Scientist: The target is an archaeal DNA-directed RNA polymerase, possibly just one domain of it: MGELSKTLIEQYFKENSLVKASVDSFNAFIDVELQKIVEENRDIEPTIIPSNVDEFKIRLEKIWVTKPEITEADGSTRAVYPMEARLRRISYAAPMYLEVSAYINGVQRETFKTQIGSVPVMLHSKYCHLSGMKREELIKVGEDPDDPGGYFIINGTERIIVNIEDLASNRFMVEEASTGTSEFVGKIFSESGSYKIPHQF

The starting nanobody, numbered sequentially along its chain, is: EVQLVESGGGVVQPGGSLRLSCAASGSTFNIIKMAWYRQAPGKQRELVALISRSGSTASADSVKGRFTISRVNAKDTVYLQMNSLRPEDTALYYCYMRISREDSKESYWGQGTLVTVSS

Colleague: Every structure and binding outcome here comes from computation rather than experiment.

Scientist: How should the T57S/S104N variant rank against the starting nanobody?

Colleague: Below it, in predicted binding. The binder's T57, in CDR2, only grazes the target's R135, while S104, in CDR3, brushes target residues E158, R159 and I160. The variant has no reliable docked position, and such faint contacts don't explain why. The start remains the current lead.

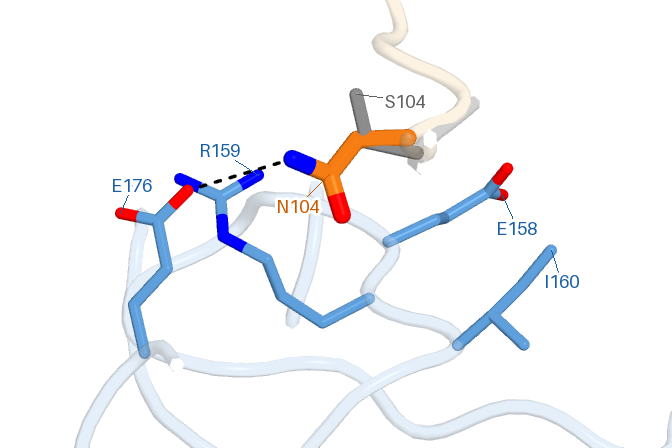
S104N near the target's E158, R159, I160 and E176, with the old side chain gray, the new one orange and target residues blue. Dashes in these pictures mark polar contacts in a single prediction; the text follows the consensus of the predictions, so the two can differ.

Scientist: If the current lead acquires D103Y/S104G, which way would binding move?

Colleague: Downward, by the prediction. The binder's D103 lightly touches the target's I160, and the variant cannot be placed with confidence. Losing a charge, adding a ring and introducing a flexible glycine could unsettle CDR3, though that is an inference.

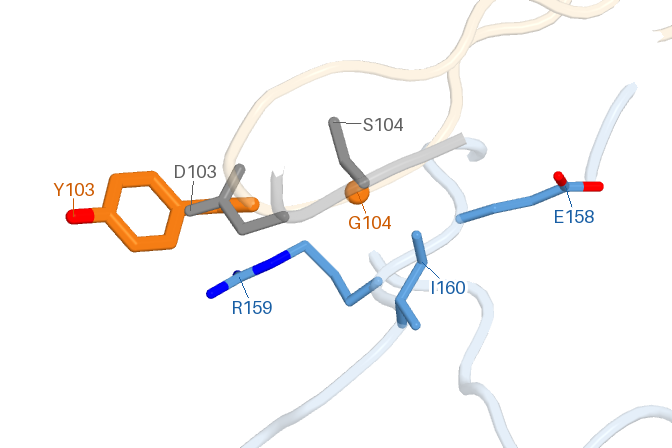
D103Y/S104G beside the target's E158, R159 and I160.

Scientist: Is L50Y/T57L likely to strengthen binding?

Colleague: No, it is predicted to weaken it greatly. The binder's L50, in CDR2, packs against the target's D144, and with both mutations the docking becomes uncertain. Tyrosine may fit that spot less well than leucine, but T57L could share the blame.

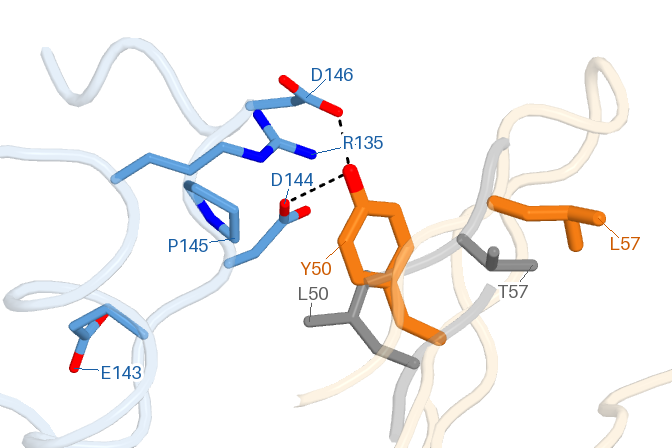
L50Y/T57L with the target's R135 and loop residues E143 to D146.

Scientist: Where does L50F/S104M rank?

Colleague: Far below the current lead in the modelling, with no dependable binding position. Phenylalanine keeps binder position 50 hydrophobic, so leucine's shape may be what suits the target's D144. The methionine in CDR3 leaves that unproven.

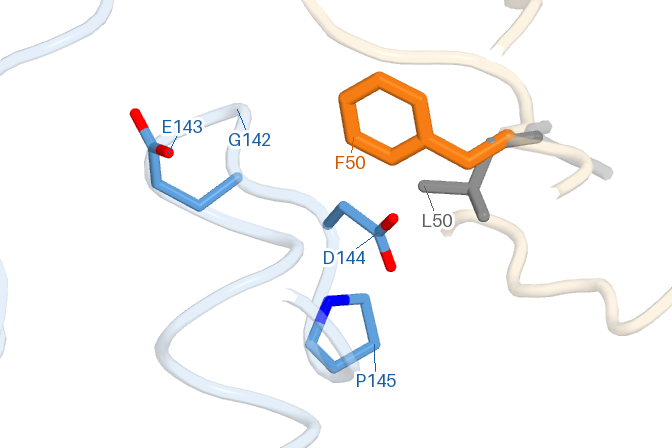
L50F beside the target's G142, E143, D144 and P145.

Scientist: Suppose we add L50E/Y96D. Which way does binding go?

Colleague: Sharply down, the prediction says, and no clear complex emerges. Binder position 50 lies against the target's D144, and the binder's Y96, in CDR3, skims the target's E158. Both mutations would bring an acid near an acid, so repulsion is plausible.

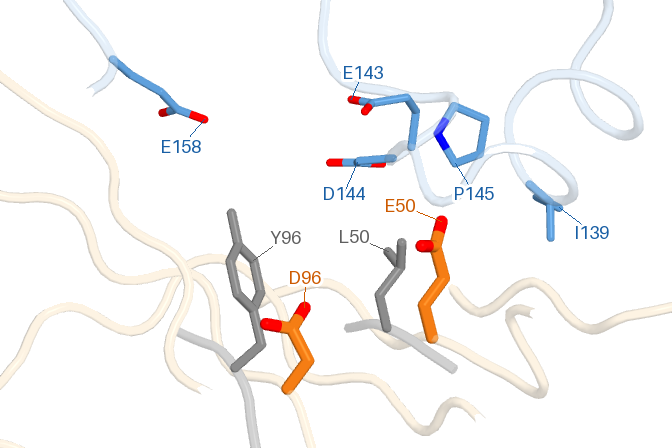
L50E/Y96D with the target's I139, E143, D144, P145 and E158.

Scientist: Is T57S/D103S likely to help?

Colleague: No, binding is expected to weaken, and the placement is again unreliable. The original residues make only glancing contact with the target's R135 and I160, which offers no clear explanation.

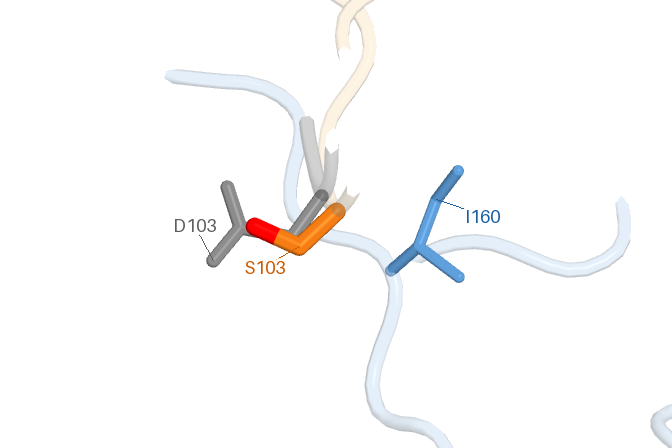
D103S near the target's I160.

Scientist: How does S104A/S107W compare with the current lead?

Colleague: It is predicted to rank far below, without a trustworthy docking. The binder's S107, in CDR3, sits just within reach of the target's R86 and E158. Tryptophan might crowd that space, although its effect cannot be separated from the alanine's.

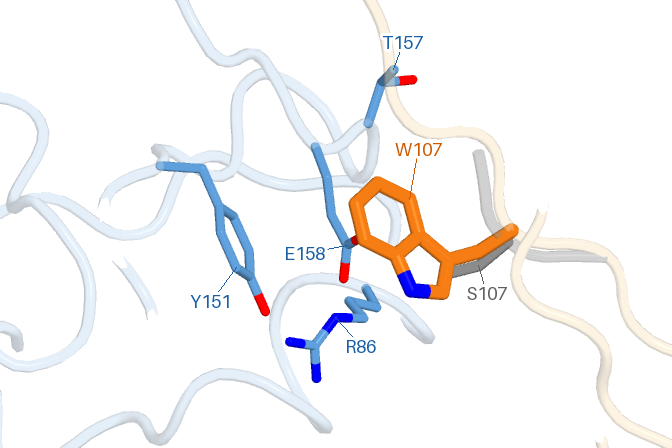
S107W, laid onto the earlier design's pose, with the target's R86, Y151, T157 and E158.

Scientist: What would L50N/S59Y do to binding?

Colleague: Lower it greatly, in the model, leaving the binder's position unresolved. Polar asparagine may not replace leucine's packing on the target's D144. Meanwhile, tyrosine adds bulk in CDR2 where the binder's S59 only brushes the target's I139.

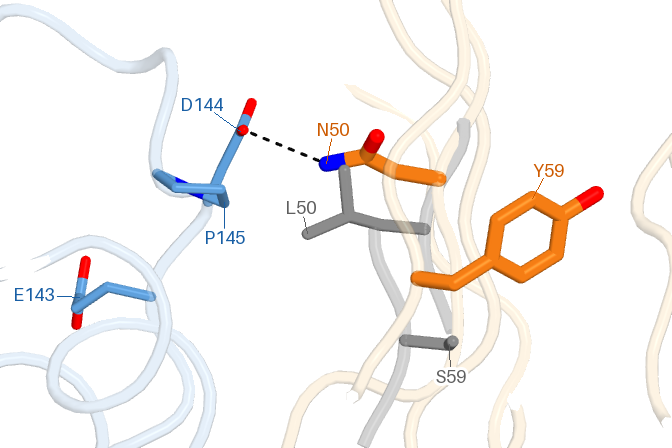
L50N/S59Y with the target's E143, D144 and P145.

Scientist: Is R53K/K105R likely to strengthen binding?

Colleague: Yes, the predicted gain is large, and this becomes the current lead. The binder's K105, in CDR3, packs against the target's strand residue E158, with a hydrogen bond between their backbones. Arginine keeps both, adds a salt bridge to E158, and packs against the target's Y151 and I160. Its long side chain and flat, charged tip suit an acid flanked by greasy surfaces.

Binder position 53, in CDR2, makes no lasting contact either way, so K105R is the likelier cause, though it is not tested alone. The gain comes despite the binder's Y37 and R98 losing their packing on the target's G142 and Y151, respectively.

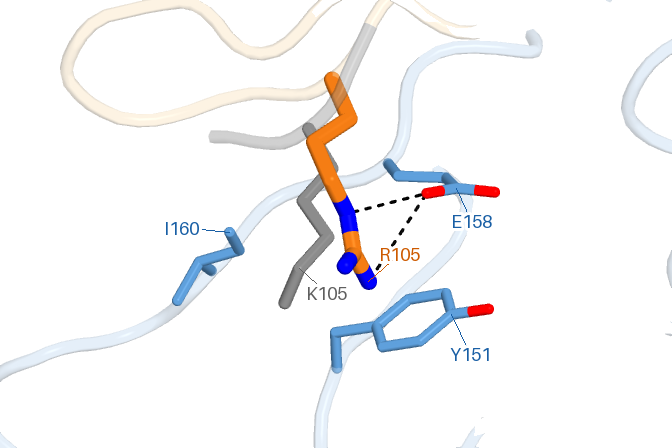
K105R with the target's Y151, E158 and I160.

Scientist: How should R98N/S107R rank against this new lead?

Colleague: Far below it, by prediction, with no convincing docked arrangement. The binder's R98, in CDR3, forms salt bridges with the target's D147 and E158, which neutral asparagine cannot do. An arginine at binder position 107 might also be repelled by the target's R86.

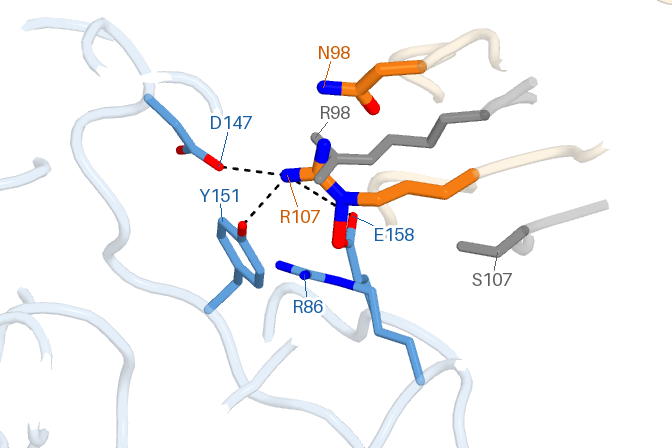
R98N/S107R with the target's R86, D147, Y151 and E158.

Scientist: If the current lead acquires T57E/D103N, where does binding move?

Colleague: Upward in the prediction, so both mutations carry forward. The local contacts don't explain it: binder position 57 still grazes the target's R135, and 103 still skims the target's E158 to I160. Removing a negative charge near E158 might help. Elsewhere, the binder's framework residue Y37 regains its packing on the target's G142, and the binder's E106 settles against the target's T157.

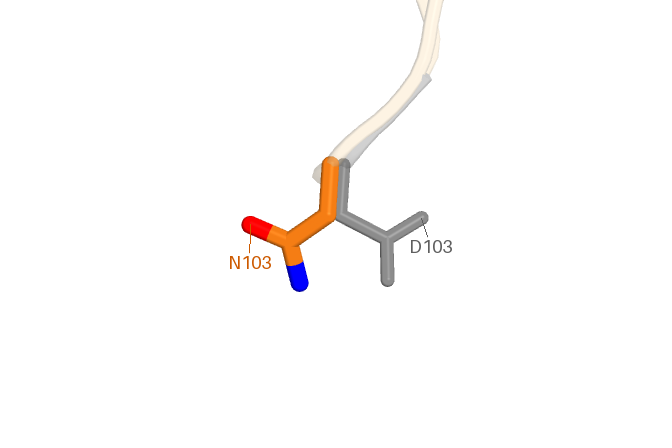
D103N, with no target residue close enough to be drawn.

Scientist: Is S52N/S104Y likely to improve binding?

Colleague: Yes, the model favors it, and it becomes the current lead. In CDR2, the binder's S52 has no consistent contact, whereas the longer asparagine hydrogen-bonds to the target's D144. In CDR3, tyrosine turns a faint touch on the target's T157 into real packing. Either could contribute. The earlier losses involving position 104 had other side chains, partner mutations and a different lead, so they did not rule this out.

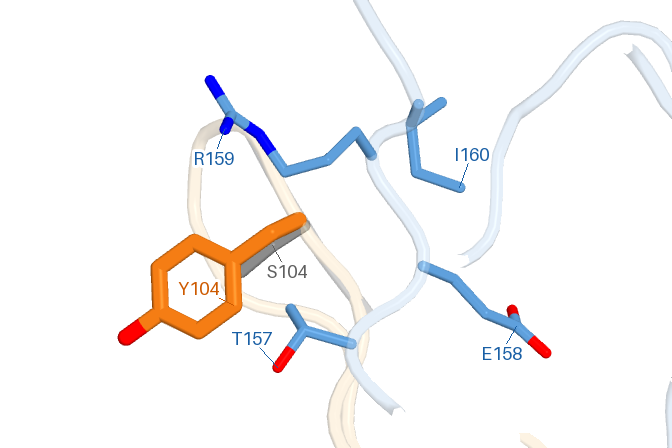
S104Y with the target's T157, E158, R159 and I160.

Scientist: Where does L50K/R98D rank?

Colleague: Far below the current lead in predicted binding, and its docking is uncertain. R98D replaces the binder's salt bridges to the target's D147 and E158 with likely repulsion. Lysine at binder position 50 could in principle pair with the target's D144, but any benefit is hidden, and leucine's packing may be lost.

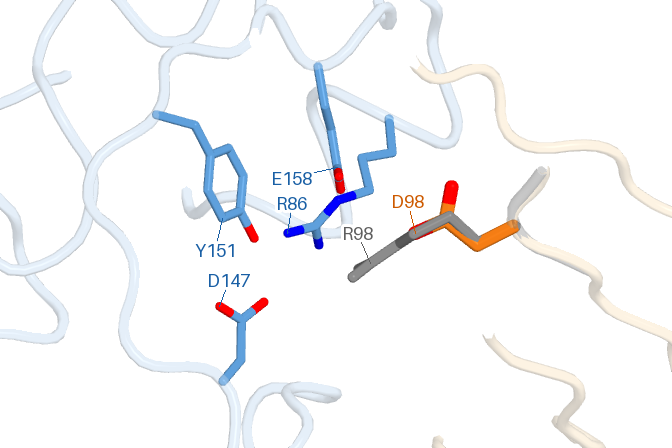
R98D, laid onto the earlier design's pose, with the target's R86, D147, Y151 and E158.

Scientist: And which way would K33S/E57I move binding?

Colleague: Up, according to the model, making this the current lead. The binder's K33, in CDR1, packs on the target's D144 and forms a salt bridge with it, and serine gives up both. However, the binder's I57 now hydrogen-bonds through its backbone to the target's R135.

Other contacts appear too. The binder's S56 and R98 hydrogen-bond to the target's D146 and Y151, respectively, and the binder's Y96 packs on the target's M83. A small resettling of the interface may outweigh the lost salt bridge, but neither mutation can be credited alone.

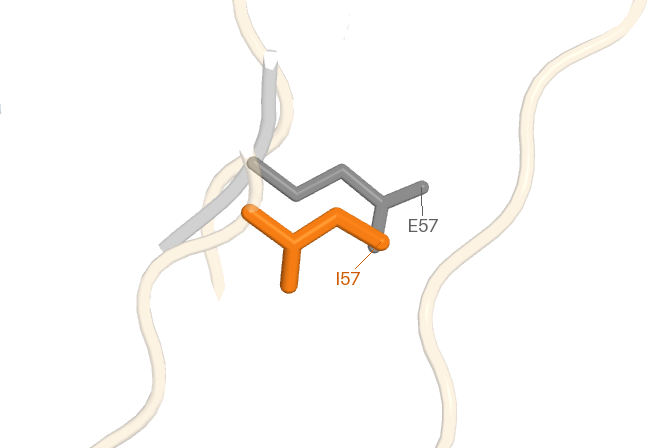
E57I, with no target residue near enough to be drawn.

Scientist: Is N52D/Y96H likely to strengthen binding?

Colleague: No, it is predicted to be about neutral, so the current lead stays. The binder's N52 by now hydrogen-bonds to the target's D144 and D146, and aspartate puts a like charge beside them instead. Histidine at 96 only brushes the target's M83, and the binder's S56 loses its bond to D146. These contacts look poorer, so they don't explain the level result.

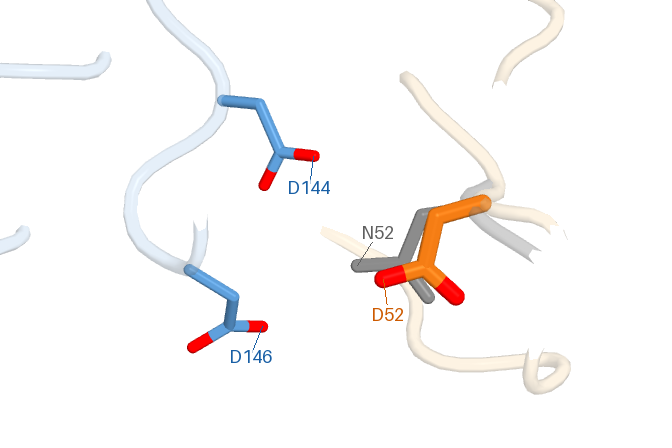
N52D with the target's D144 and D146.

Scientist: Which design comes out best overall?

Colleague: The one carrying K33S/S52N/R53K/T57I/D103N/S104Y/K105R. It has a confidently modelled interface and is predicted to bind far better than the start.

Its sequence is: EVQLVESGGGVVQPGGSLRLSCAASGSTFNIISMAWYRQAPGKQRELVALINKSGSIASADSVKGRFTISRVNAKDTVYLQMNSLRPEDTALYYCYMRISRENYRESYWGQGTLVTVSS

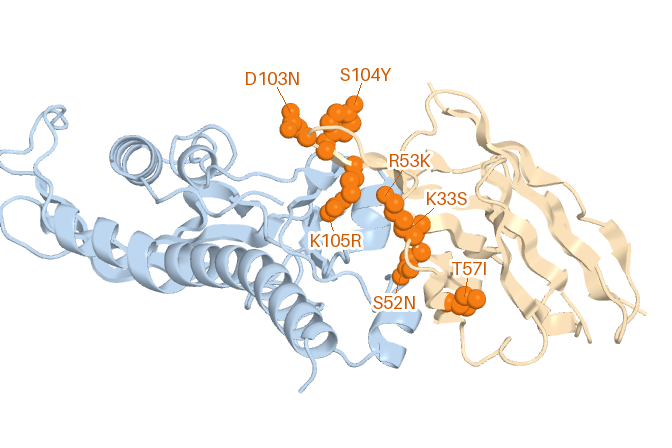
The final complex, with the target pale blue, the binder pale orange and side chains that differ from the start as orange spheres.

Scientist: So what does this target want from a binder?

Colleague: The predictions favor arginines at binder positions 98 and 105, facing the target's acidic patch of D147 and E158, with Y151 and I160 alongside. Next to them, the binder's Y104 and E106 rest on the target's T157.

Along the target's loop from D144 to D146, they favor leucine at binder position 50, a small A58 against P145, and neutral hydrogen-bonding side chains at 52 and 56, although aspartate at 52 is tolerated alongside Y96H. The binder's I57 holds the target's R135 through its backbone, and a salt bridge from position 33 appears dispensable.

Packing carries the rest. The binder's framework residues Y37, R45, L47 and W109, together with Y96, cover the target's M83, L87, I139 and G142 with rings and long or hydrophobic side chains.

The predictions argue against replacing the binder's L50 or R98, or putting a large residue at 107. Every such variant falls far behind, though each carries a second mutation, so these are cautions rather than isolated effects.